The target was a universal stress protein from Gammaproteobacteria.

Target sequence: MSESDDLPPLLLCLDLEAGSRELACEAARYAARCHMPVRVVHVLQSPLDRRDRAGRLERLQALCHKLLPEVPETHIHLEEGVPEECIVAVAEHYSTGPILLGRRRRQTVERIYVGSTTSAVISLAQRPVLVIPLPVDHP

Starting minibinder sequence: SNNLRLAVEPFDEKGILAITVIKGGKRSVARITKDQLKAILEKGKFEGVDSTIELDDLKKAVEANRPLLKVILEDN

Structure prediction before any mutation:
């Protein structure tokens, strides 16, 4: 691998809500352009999400197989807990590079860091966070 | 690169890229046009950038993200 291509993997953070497919496509594009591997994390935050772990994993794997076909299943992580803590733990454990998060469009102009998860990740991660604006409205 | 808590948001529909640095619990932001990013990456020139980030920290943030920033610039 050349010096210009020797970057740690991108850590793609998916909540499996609206915009997740677009974010995965952007992650694939940046990773290909920068010659970086990709790791993917999804966090089961609520008890209801945890009770449907198998369904969430199936959805996550299906999305990754379709949009991130070169990402091996060993690089697809399903975690339980507080999203920002899980994301940072995965990033630390695998020594990842930039963390990719999505930001949905709001009706008013907002700072990209109003959401508690994004702000917390930036504060905790000690690695770059790339925040991708998504072409979907915030609910 | 090390020790900076930072975020990058690629160009929005108004053509503004944002870099945010968190240092000592305080958030600082640089808002950068396409022409300014080009000048930063090609010439190291930061003049006129709408920024509350200390210059040395902004330089570090750019270097930590240089490969990604180059891709972002090339896409626009």
């Amino acid at each position: 691998m050349s010096e210009s291509d020797d970057l740690p993997p991108l850590l793609l953070c998916l909540d499996l809500e609206a915009g997740s497919r677009e974010l995965a496509c952007e992650a694939a594009r940046y990773a290909a352009r920068c010659h970086m591997p990709v790791r993917v994390v999804h966090v089961l935050q609520s008890p209801l999400d945890r009770r449907d772990r198998a369904g969430r994993l199936e959805r996550l794997q299906a999305l990754c197989h379709k949009l991130l076909p070169e990402v091996p299943e060993t690089h697809i992580h399903l975690e339980e807990g507080v999203p920002e803590e899980c994301i940072v733990a995965v990033a630390e454990h695998y020594s990842t590079g930039p963390i990719l998060l999505g930001r949905r469009r709001r009706q008013t102009v907002e700072r990209i860091y109003v959401g508690s998860t994004t702000s917390a990740v930036i504060s905790l991660a000690q690695r770059p966070v790339l925040v991708i604006p998504l072409p979907v409205d915030h609910p | 690169s090390n020790n900076l808590r930072l975020a990058v948001e690629p160009f929005d529909e108004k053509g503004i890229l944002a870099i945010t640095v968190i240092k000592g619990g305080k958030r600082s932001v640089a808002r950068i046009t396409k022409d300014q990013l080009k000048a930063i990456l090609e010439k190291g020139k930061f003049e006129g950038v709408d920024s509350t980030i200390e210059l040395d920290d902004l330089k570090k943030a750019v270097e930590a993200n240089r490969p990604l920033l180059k891709v972002i610039l090339e896409d626009n």

Every structure and every effect on binding described here came from computation, not experiment.

The first step tried Val8→Ala, which was predicted to loosen the binder's hold on the target. Val8, in the binder's first strand, had formed backbone hydrogen bonds with the target's Val129 and Val131 and rested its side chain on Leu130. The variant could not be placed reliably. Alanine can make the same backbone bonds, so the smaller side chain probably gave up packing that the starting design needed.

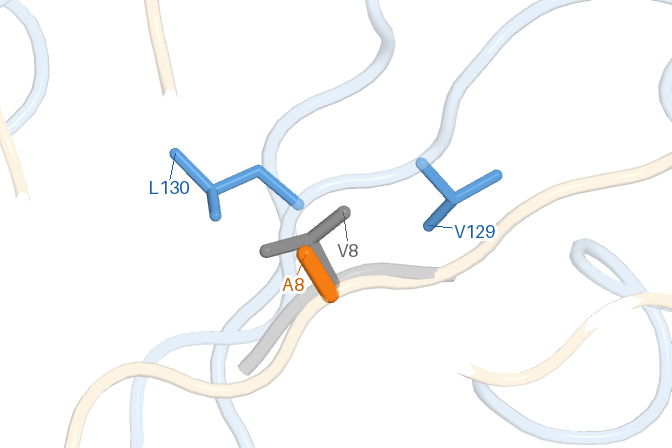
Val8→Ala beside the target's Val129 and Leu130, with the old side chain gray, the new one orange and target residues blue. Here and below, any dashes link polar atoms that lie close in one sampled model; the description keeps to bonds found in a majority of the models.

In the presence of Ala18→Glu, predicted binding appeared diminished. Ala18, in the binder's second strand, had no consistent partner on the target, and the variant settled into no clear position, so the contacts left this result unexplained.

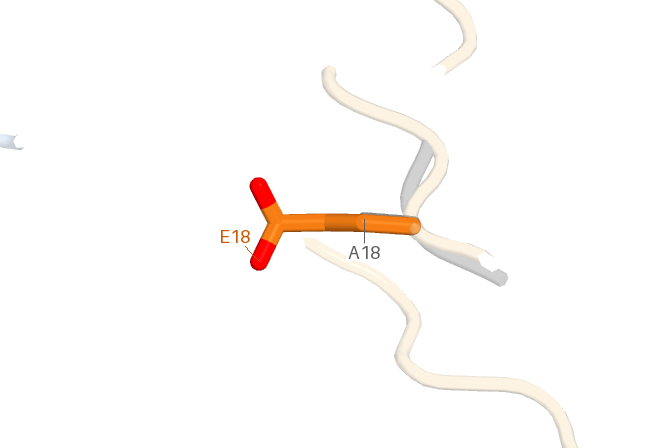
Ala18→Glu, with no target residue near enough to be drawn.

Leu6→Phe + Ile72→Arg + Asp75→Asn was a large loss for predicted binding, and left the binding mode uncertain. Leu6 had lain against the target's Pro128. On the binder's second helix, Ile72 had touched the target's Tyr30, and Asp75 had formed salt bridges with Arg29 and Arg33. Removing an acid and adding a base beside those arginines may have been costly, though the swaps were not separated.

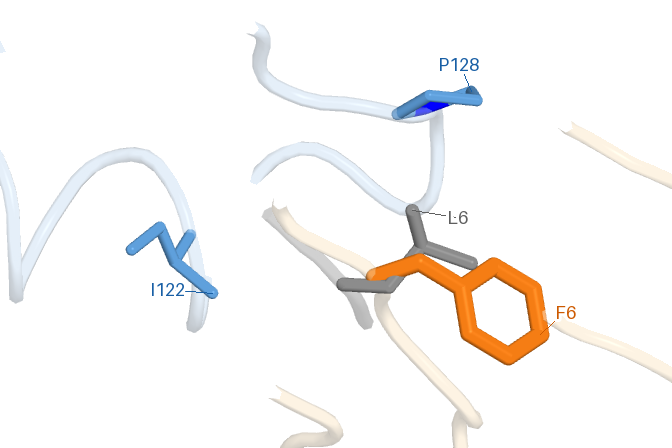
Leu6→Phe, overlaid on the earlier design's pose, with the target's Ile122 and Pro128.

With Glu9→Pro + Ile22→Arg + Ile72→Leu, the binder's hold was expected to loosen greatly. Glu9 had paired with the target's Arg103 and touched Val131, while Ile22 and Ile72 had met the target's Ile122 and Tyr30. No dependable complex emerged. Proline cannot form a salt bridge and suits strands poorly, and arginine put a charge at a hydrophobic contact; either could have contributed.

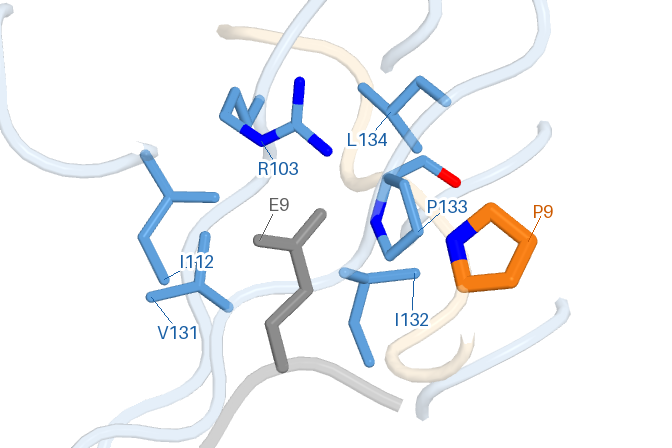
Glu9→Pro, superimposed on the earlier pose, near target residues including Arg103 and Val131.

In the presence of Ala7→Pro, modelled binding appeared sharply diminished. Ala7 had nestled against the target's Ile122 and Val129, between two binder residues that bonded to the target's backbone. The variant's position was unresolved, but proline lacks an amide hydrogen and restricts the backbone, so it plausibly distorted the pairing strand.

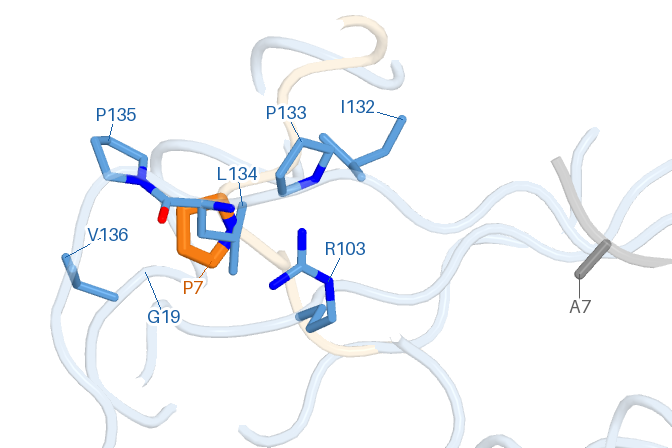
Ala7→Pro, laid onto the earlier pose, with target residues including Arg103, Ile132 and Pro133.

Pro10→Ser + Ile22→His + Arg27→Leu was a predicted loss for binding. Pro10, just past the binder's first strand, had covered the target's Leu130 and Ile132, and Arg27, in the third strand, had hydrogen-bonded to the target's Ser119. That bond was impossible for leucine, and two hydrophobic side chains became polar. Without a trustworthy pose, the cost could not be apportioned.

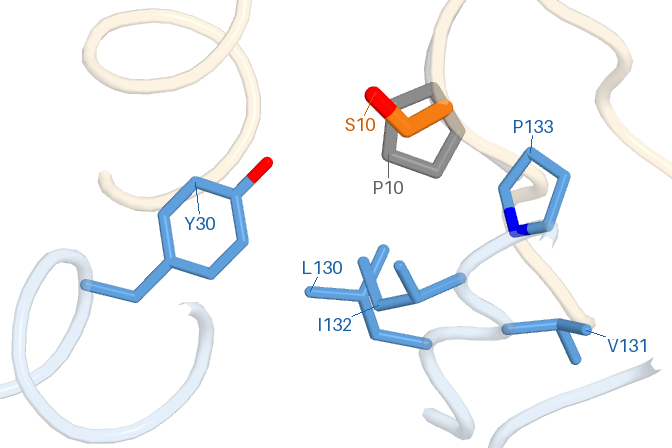
Pro10→Ser near target residues including Leu130 and Ile132.

Provided Ala7→Leu + Pro10→Phe + Val71→Leu was present, the modelled hold loosened. All three binder positions had already touched the target, with Val71 lying against its Tyr30 and Arg33. Each swap added hydrophobic bulk, which may have crowded the fit, although the variant was placed too uncertainly to tell.

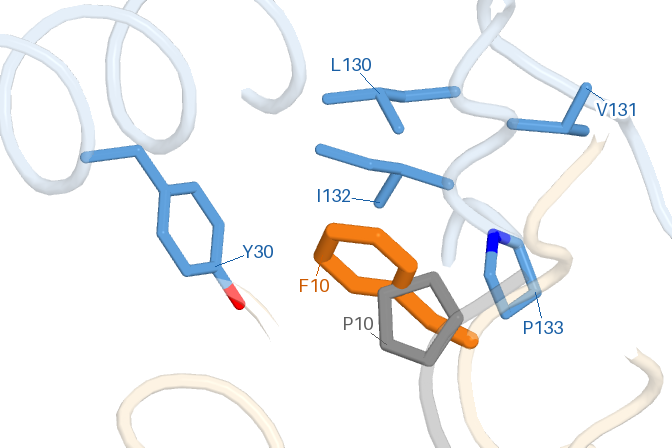
Pro10→Phe with the target's Tyr30 and Leu130 through Pro133.

In the presence of Glu9→Asp, predicted binding appeared greatly diminished, and no convincing pose remained. Aspartate kept the negative charge but was one methylene shorter. This suggested that the binder needed glutamate's reach to pair with the target's Arg103, although aspartate's poorer fit in strands may also have mattered.

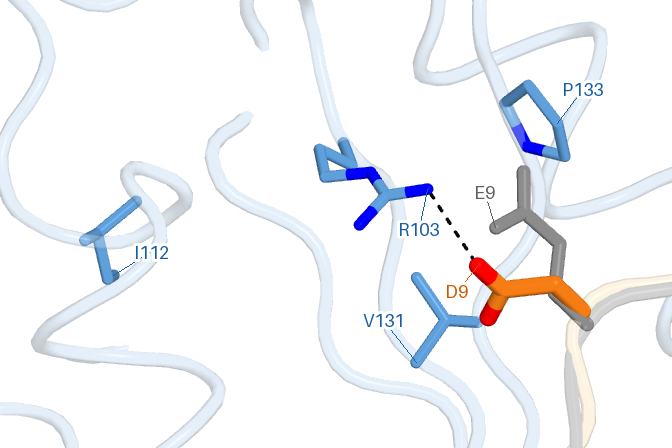
Glu9→Asp with the target's Arg103, Ile112, Val131 and Pro133.

Arg5→Glu + Val8→Ser + Ile22→Phe was a heavy loss for computed binding. The binder's Arg5 had hydrogen-bonded to the backbone of the target's Ser123. Glutamate cannot donate such a bond, serine offered little to the target's Leu130, and phenylalanine added bulk beside Ile122. The complex was too ill-defined to show which mattered.

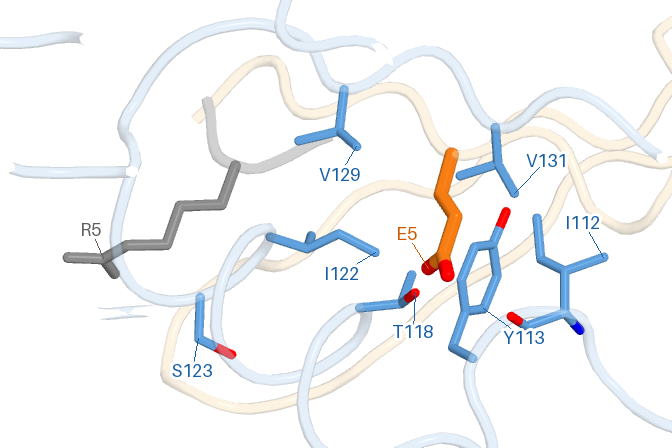
Arg5→Glu, placed on the earlier pose, near target residues including Ile122 and Ser123.

With Val71→Lys, the binder's hold was predicted to loosen severely, and its placement became unreliable. Valine had offered a compact nonpolar surface to the target's Tyr30 and Arg33. Lysine brought a positive charge toward a helix carrying both Arg29 and Arg33, making repulsion and poorer packing likely causes.

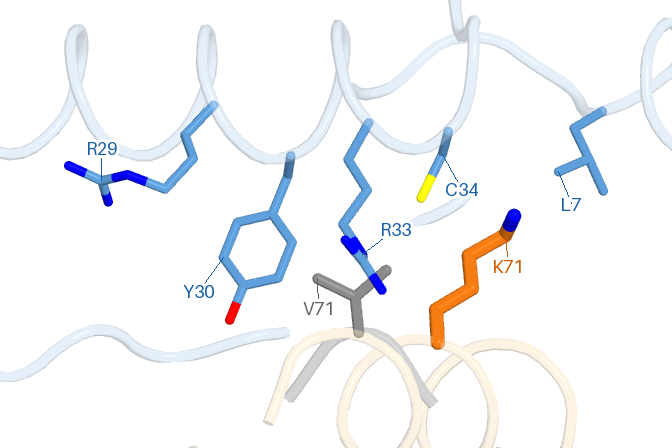
Val71→Lys near target residues including Arg29, Tyr30 and Arg33.

In the presence of Val8→Ala + Thr20→Leu + Arg27→Glu, computed binding appeared weaker. The binder's Thr20 had only grazed the target's Tyr113, whereas Val8 and Arg27 had engaged Leu130 and Ser119. The new contacts could not be established. Val8→Ala had already been unfavorable alone in this design, so the step revealed little about its companions.

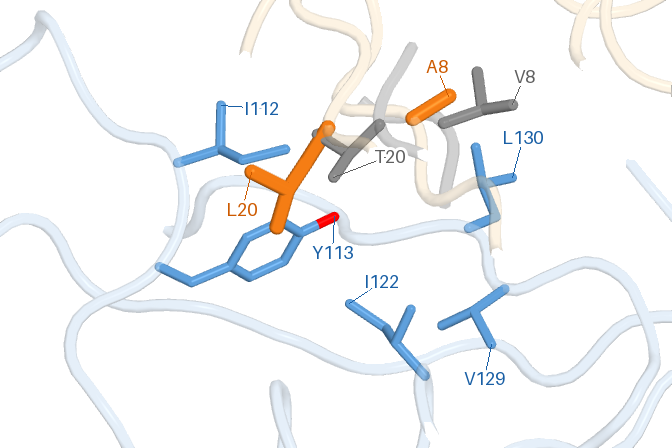
Val8→Ala and Thr20→Leu near target residues including Tyr113 and Leu130.

Arg5→Lys + Val8→Ala + Glu9→Val was a loss for modelled binding, again without a well-defined complex. Lysine kept the charge near the target's Ser123 but had fewer hydrogen-bond donors, alanine offered less to Leu130, and valine could not pair with Arg103. Any of these might have contributed.

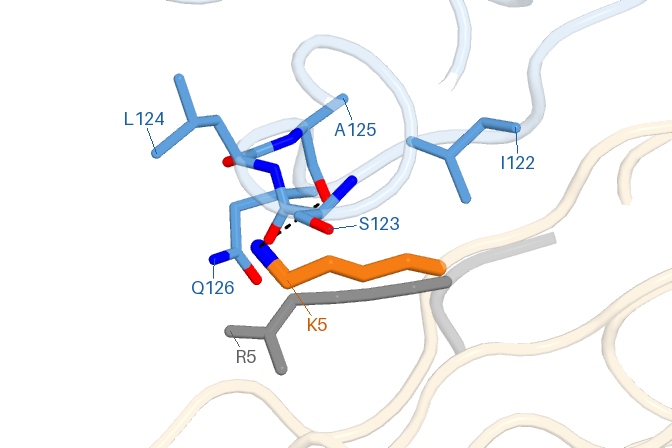
Arg5→Lys beside the target's Ile122 through Gln126.

Provided Asn65→Phe was present, the binder's hold was predicted to tighten greatly. Asn65, in the binder's second helix, had touched only the target's Pro128; phenylalanine reached both Pro128 and Val129. An aromatic ring probably suited this nonpolar patch better than a polar amide.

The interface adjusted elsewhere too. The binder's Arg5 gained a hydrogen bond to the backbone of the target's Ala125, and the binder's Leu68 reached Leu130. Meanwhile, its Leu6, Ala7 and Ile22 stopped packing against the target's Pro128, Val129 and Ile122, respectively. This variant replaced the starting design as the current lead.

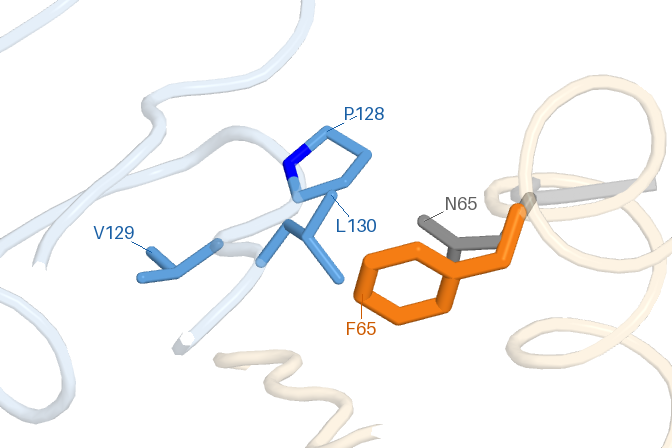
Asn65→Phe with the target's Pro128, Val129 and Leu130.

In the presence of Glu9→Arg, predicted binding fell far below that of the current lead. The salt bridge to the target's Arg103 disappeared, and the new arginine leaned on Pro133 instead. That contact was evidently a poor exchange for a charge pair.

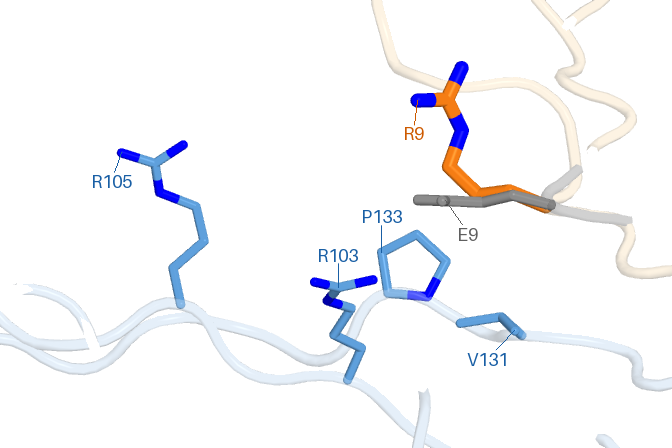
Glu9→Arg with the target's Arg103, Arg105, Val131 and Pro133.

Val8→Ala + Glu9→Val + Pro10→Tyr was a large predicted loss for binding. The binder's strand seemed to slip by one residue: Val9 took over the backbone bonds to the target's Val129 and Val131 and the packing on Leu130, leaving Ala8 scarcely in contact. Tyr10 met the target's Ile112 and Val131 instead of Leu130 and Ile132, and hydrogen-bonded to the Ile112 backbone. The Arg103 salt bridge was gone, and the binder's Lys14 and Arg31 came close to the target's Arg111, a potentially repulsive arrangement.

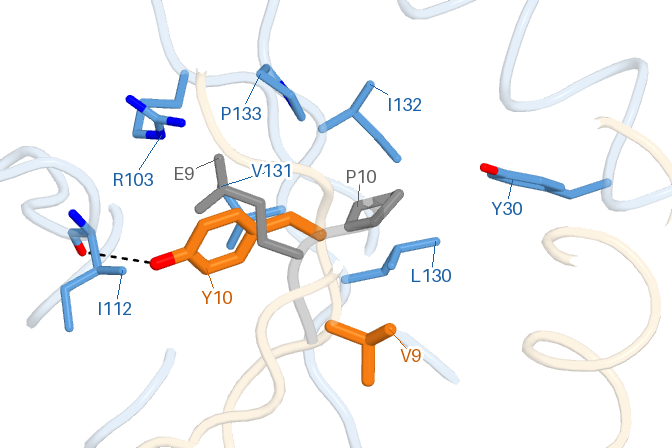
Pro10→Tyr and Glu9→Val near target residues including Arg103, Ile112, Leu130 and Val131.

With Ala7→Ile + Phe65→Leu + Asp75→Ser, the modelled hold loosened greatly. Ile7 kept the contact with the target's Ile122 and added Val131. However, Leu65 touched Pro128 without reaching Val129, Ser75 lost the salt bridges to Arg29 and Arg33, and the binder's Leu68 left Leu130. Together, these losses along the binder's helix probably outweighed the extra strand contact.

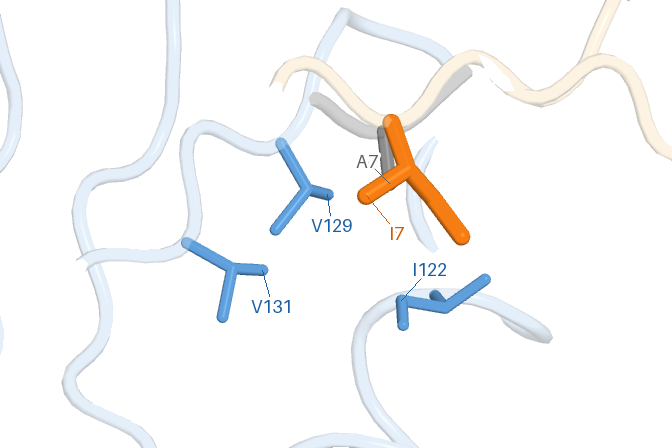
Ala7→Ile with the target's Ile122, Val129 and Val131.

In the presence of Glu9→Ser, computed binding appeared much diminished. Short and uncharged, serine only brushed the target's Val131 and made no salt bridge with Arg103. Shortening, reversing and removing the binder's charged side chain here had now each been costly in isolation, pointing to a need for both length and negative charge.

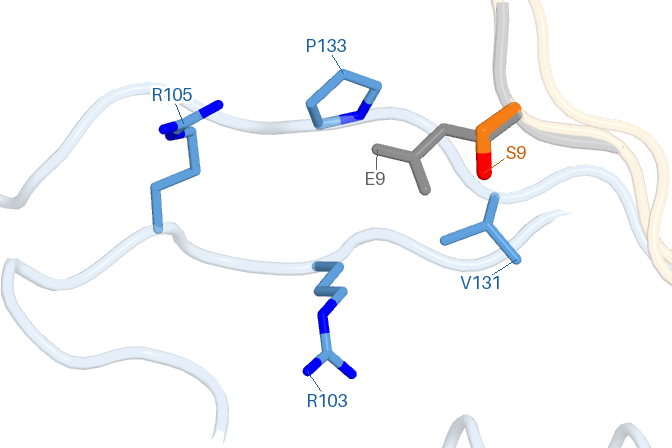
Glu9→Ser with the target's Arg103, Arg105, Val131 and Pro133.

Asp12→Tyr was roughly binding-neutral in the prediction, and the current lead was kept. Asp12, in a binder loop, had only skimmed the target's Arg105, and tyrosine found no lasting partner. Little seemed to be given up or gained.

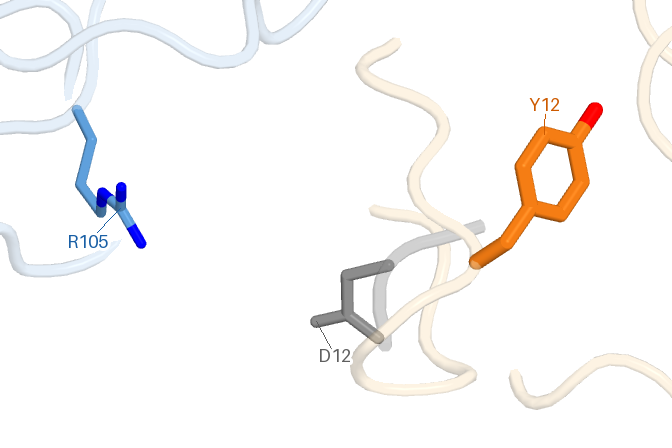
Asp12→Tyr with the target's Arg105.

Provided Asn2→Lys + Val8→Ala + Ala18→Glu was present, the binder's hold was predicted to tighten, and this variant became the current lead. Binder position 2 stayed free of steady target contacts. Ala8 gave up the packing on the target's Leu130 but kept both backbone bonds. Glu18 came to rest against the target's Arg111, and the binder's Glu13 gained a salt bridge with Arg105.

Acids plausibly suited this arginine-rich target loop, but no single swap could take the credit. Val8→Ala and Ala18→Glu had each been unfavorable alone in the starting design, so context mattered. Perhaps Phe65 and Leu68, both now touching the target's Leu130, made the valine dispensable.

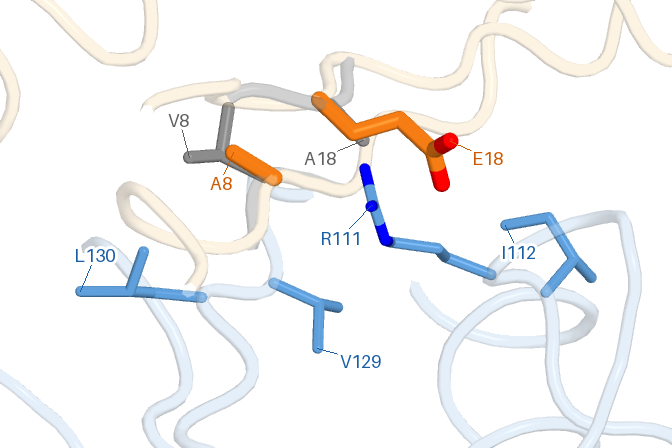
Val8→Ala and Ala18→Glu with the target's Arg111, Ile112, Val129 and Leu130.

This design was the best overall. It carried Asn2→Lys + Val8→Ala + Ala18→Glu + Asn65→Phe, had a confidently modelled interface, and was predicted to bind far better than the starting design.

Final sequence: SKNLRLAAEPFDEKGILEITVIKGGKRSVARITKDQLKAILEKGKFEGVDSTIELDDLKKAVEAFRPLLKVILEDN

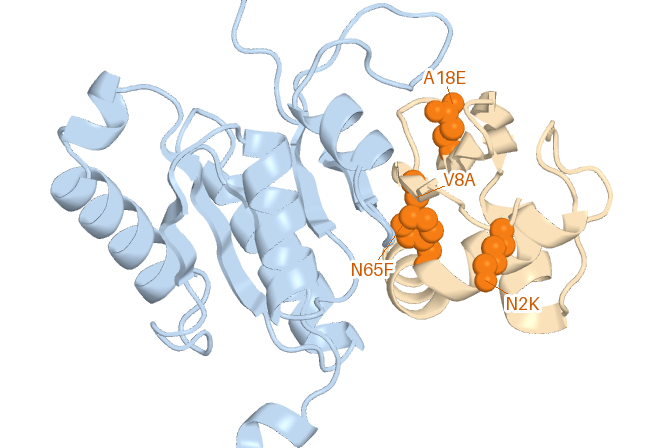
The whole final complex, with the target pale blue, the binder pale orange and side chains that differ from the start as orange spheres.

The predictions favored a binder strand paired with the target's Val129 and Val131 through the backbones of binder residues 6 and 8, with no proline at 7. Position 8 could be valine or, in the final setting, alanine. Around this strand, the best design kept Arg5 donating hydrogen bonds to the target's backbone at Ser123 and Ala125, a small Ala7 against Ile122, and Pro10 over Leu130 and Ile132. The clearest improvement came from an aromatic ring at binder position 65, covering the target's Pro128 to Leu130. Farther along that helix, the binder's nonpolar Leu68, Val71 and Ile72 gathered around the target's Tyr30.

Near the target's arginines, the predictions favored acids on the binder. Glutamate at 9, facing Arg103, was the best-supported requirement. Glu13 paired with Arg105, Glu18 lay against Arg111, and Glu74 and Asp75 engaged Arg33, with Asp75 also reaching Arg29, though these roles were less directly tested. The changes to avoid were shortening or uncharging Glu9, breaking the pairing strand, and placing a positive charge at binder position 9 or 71.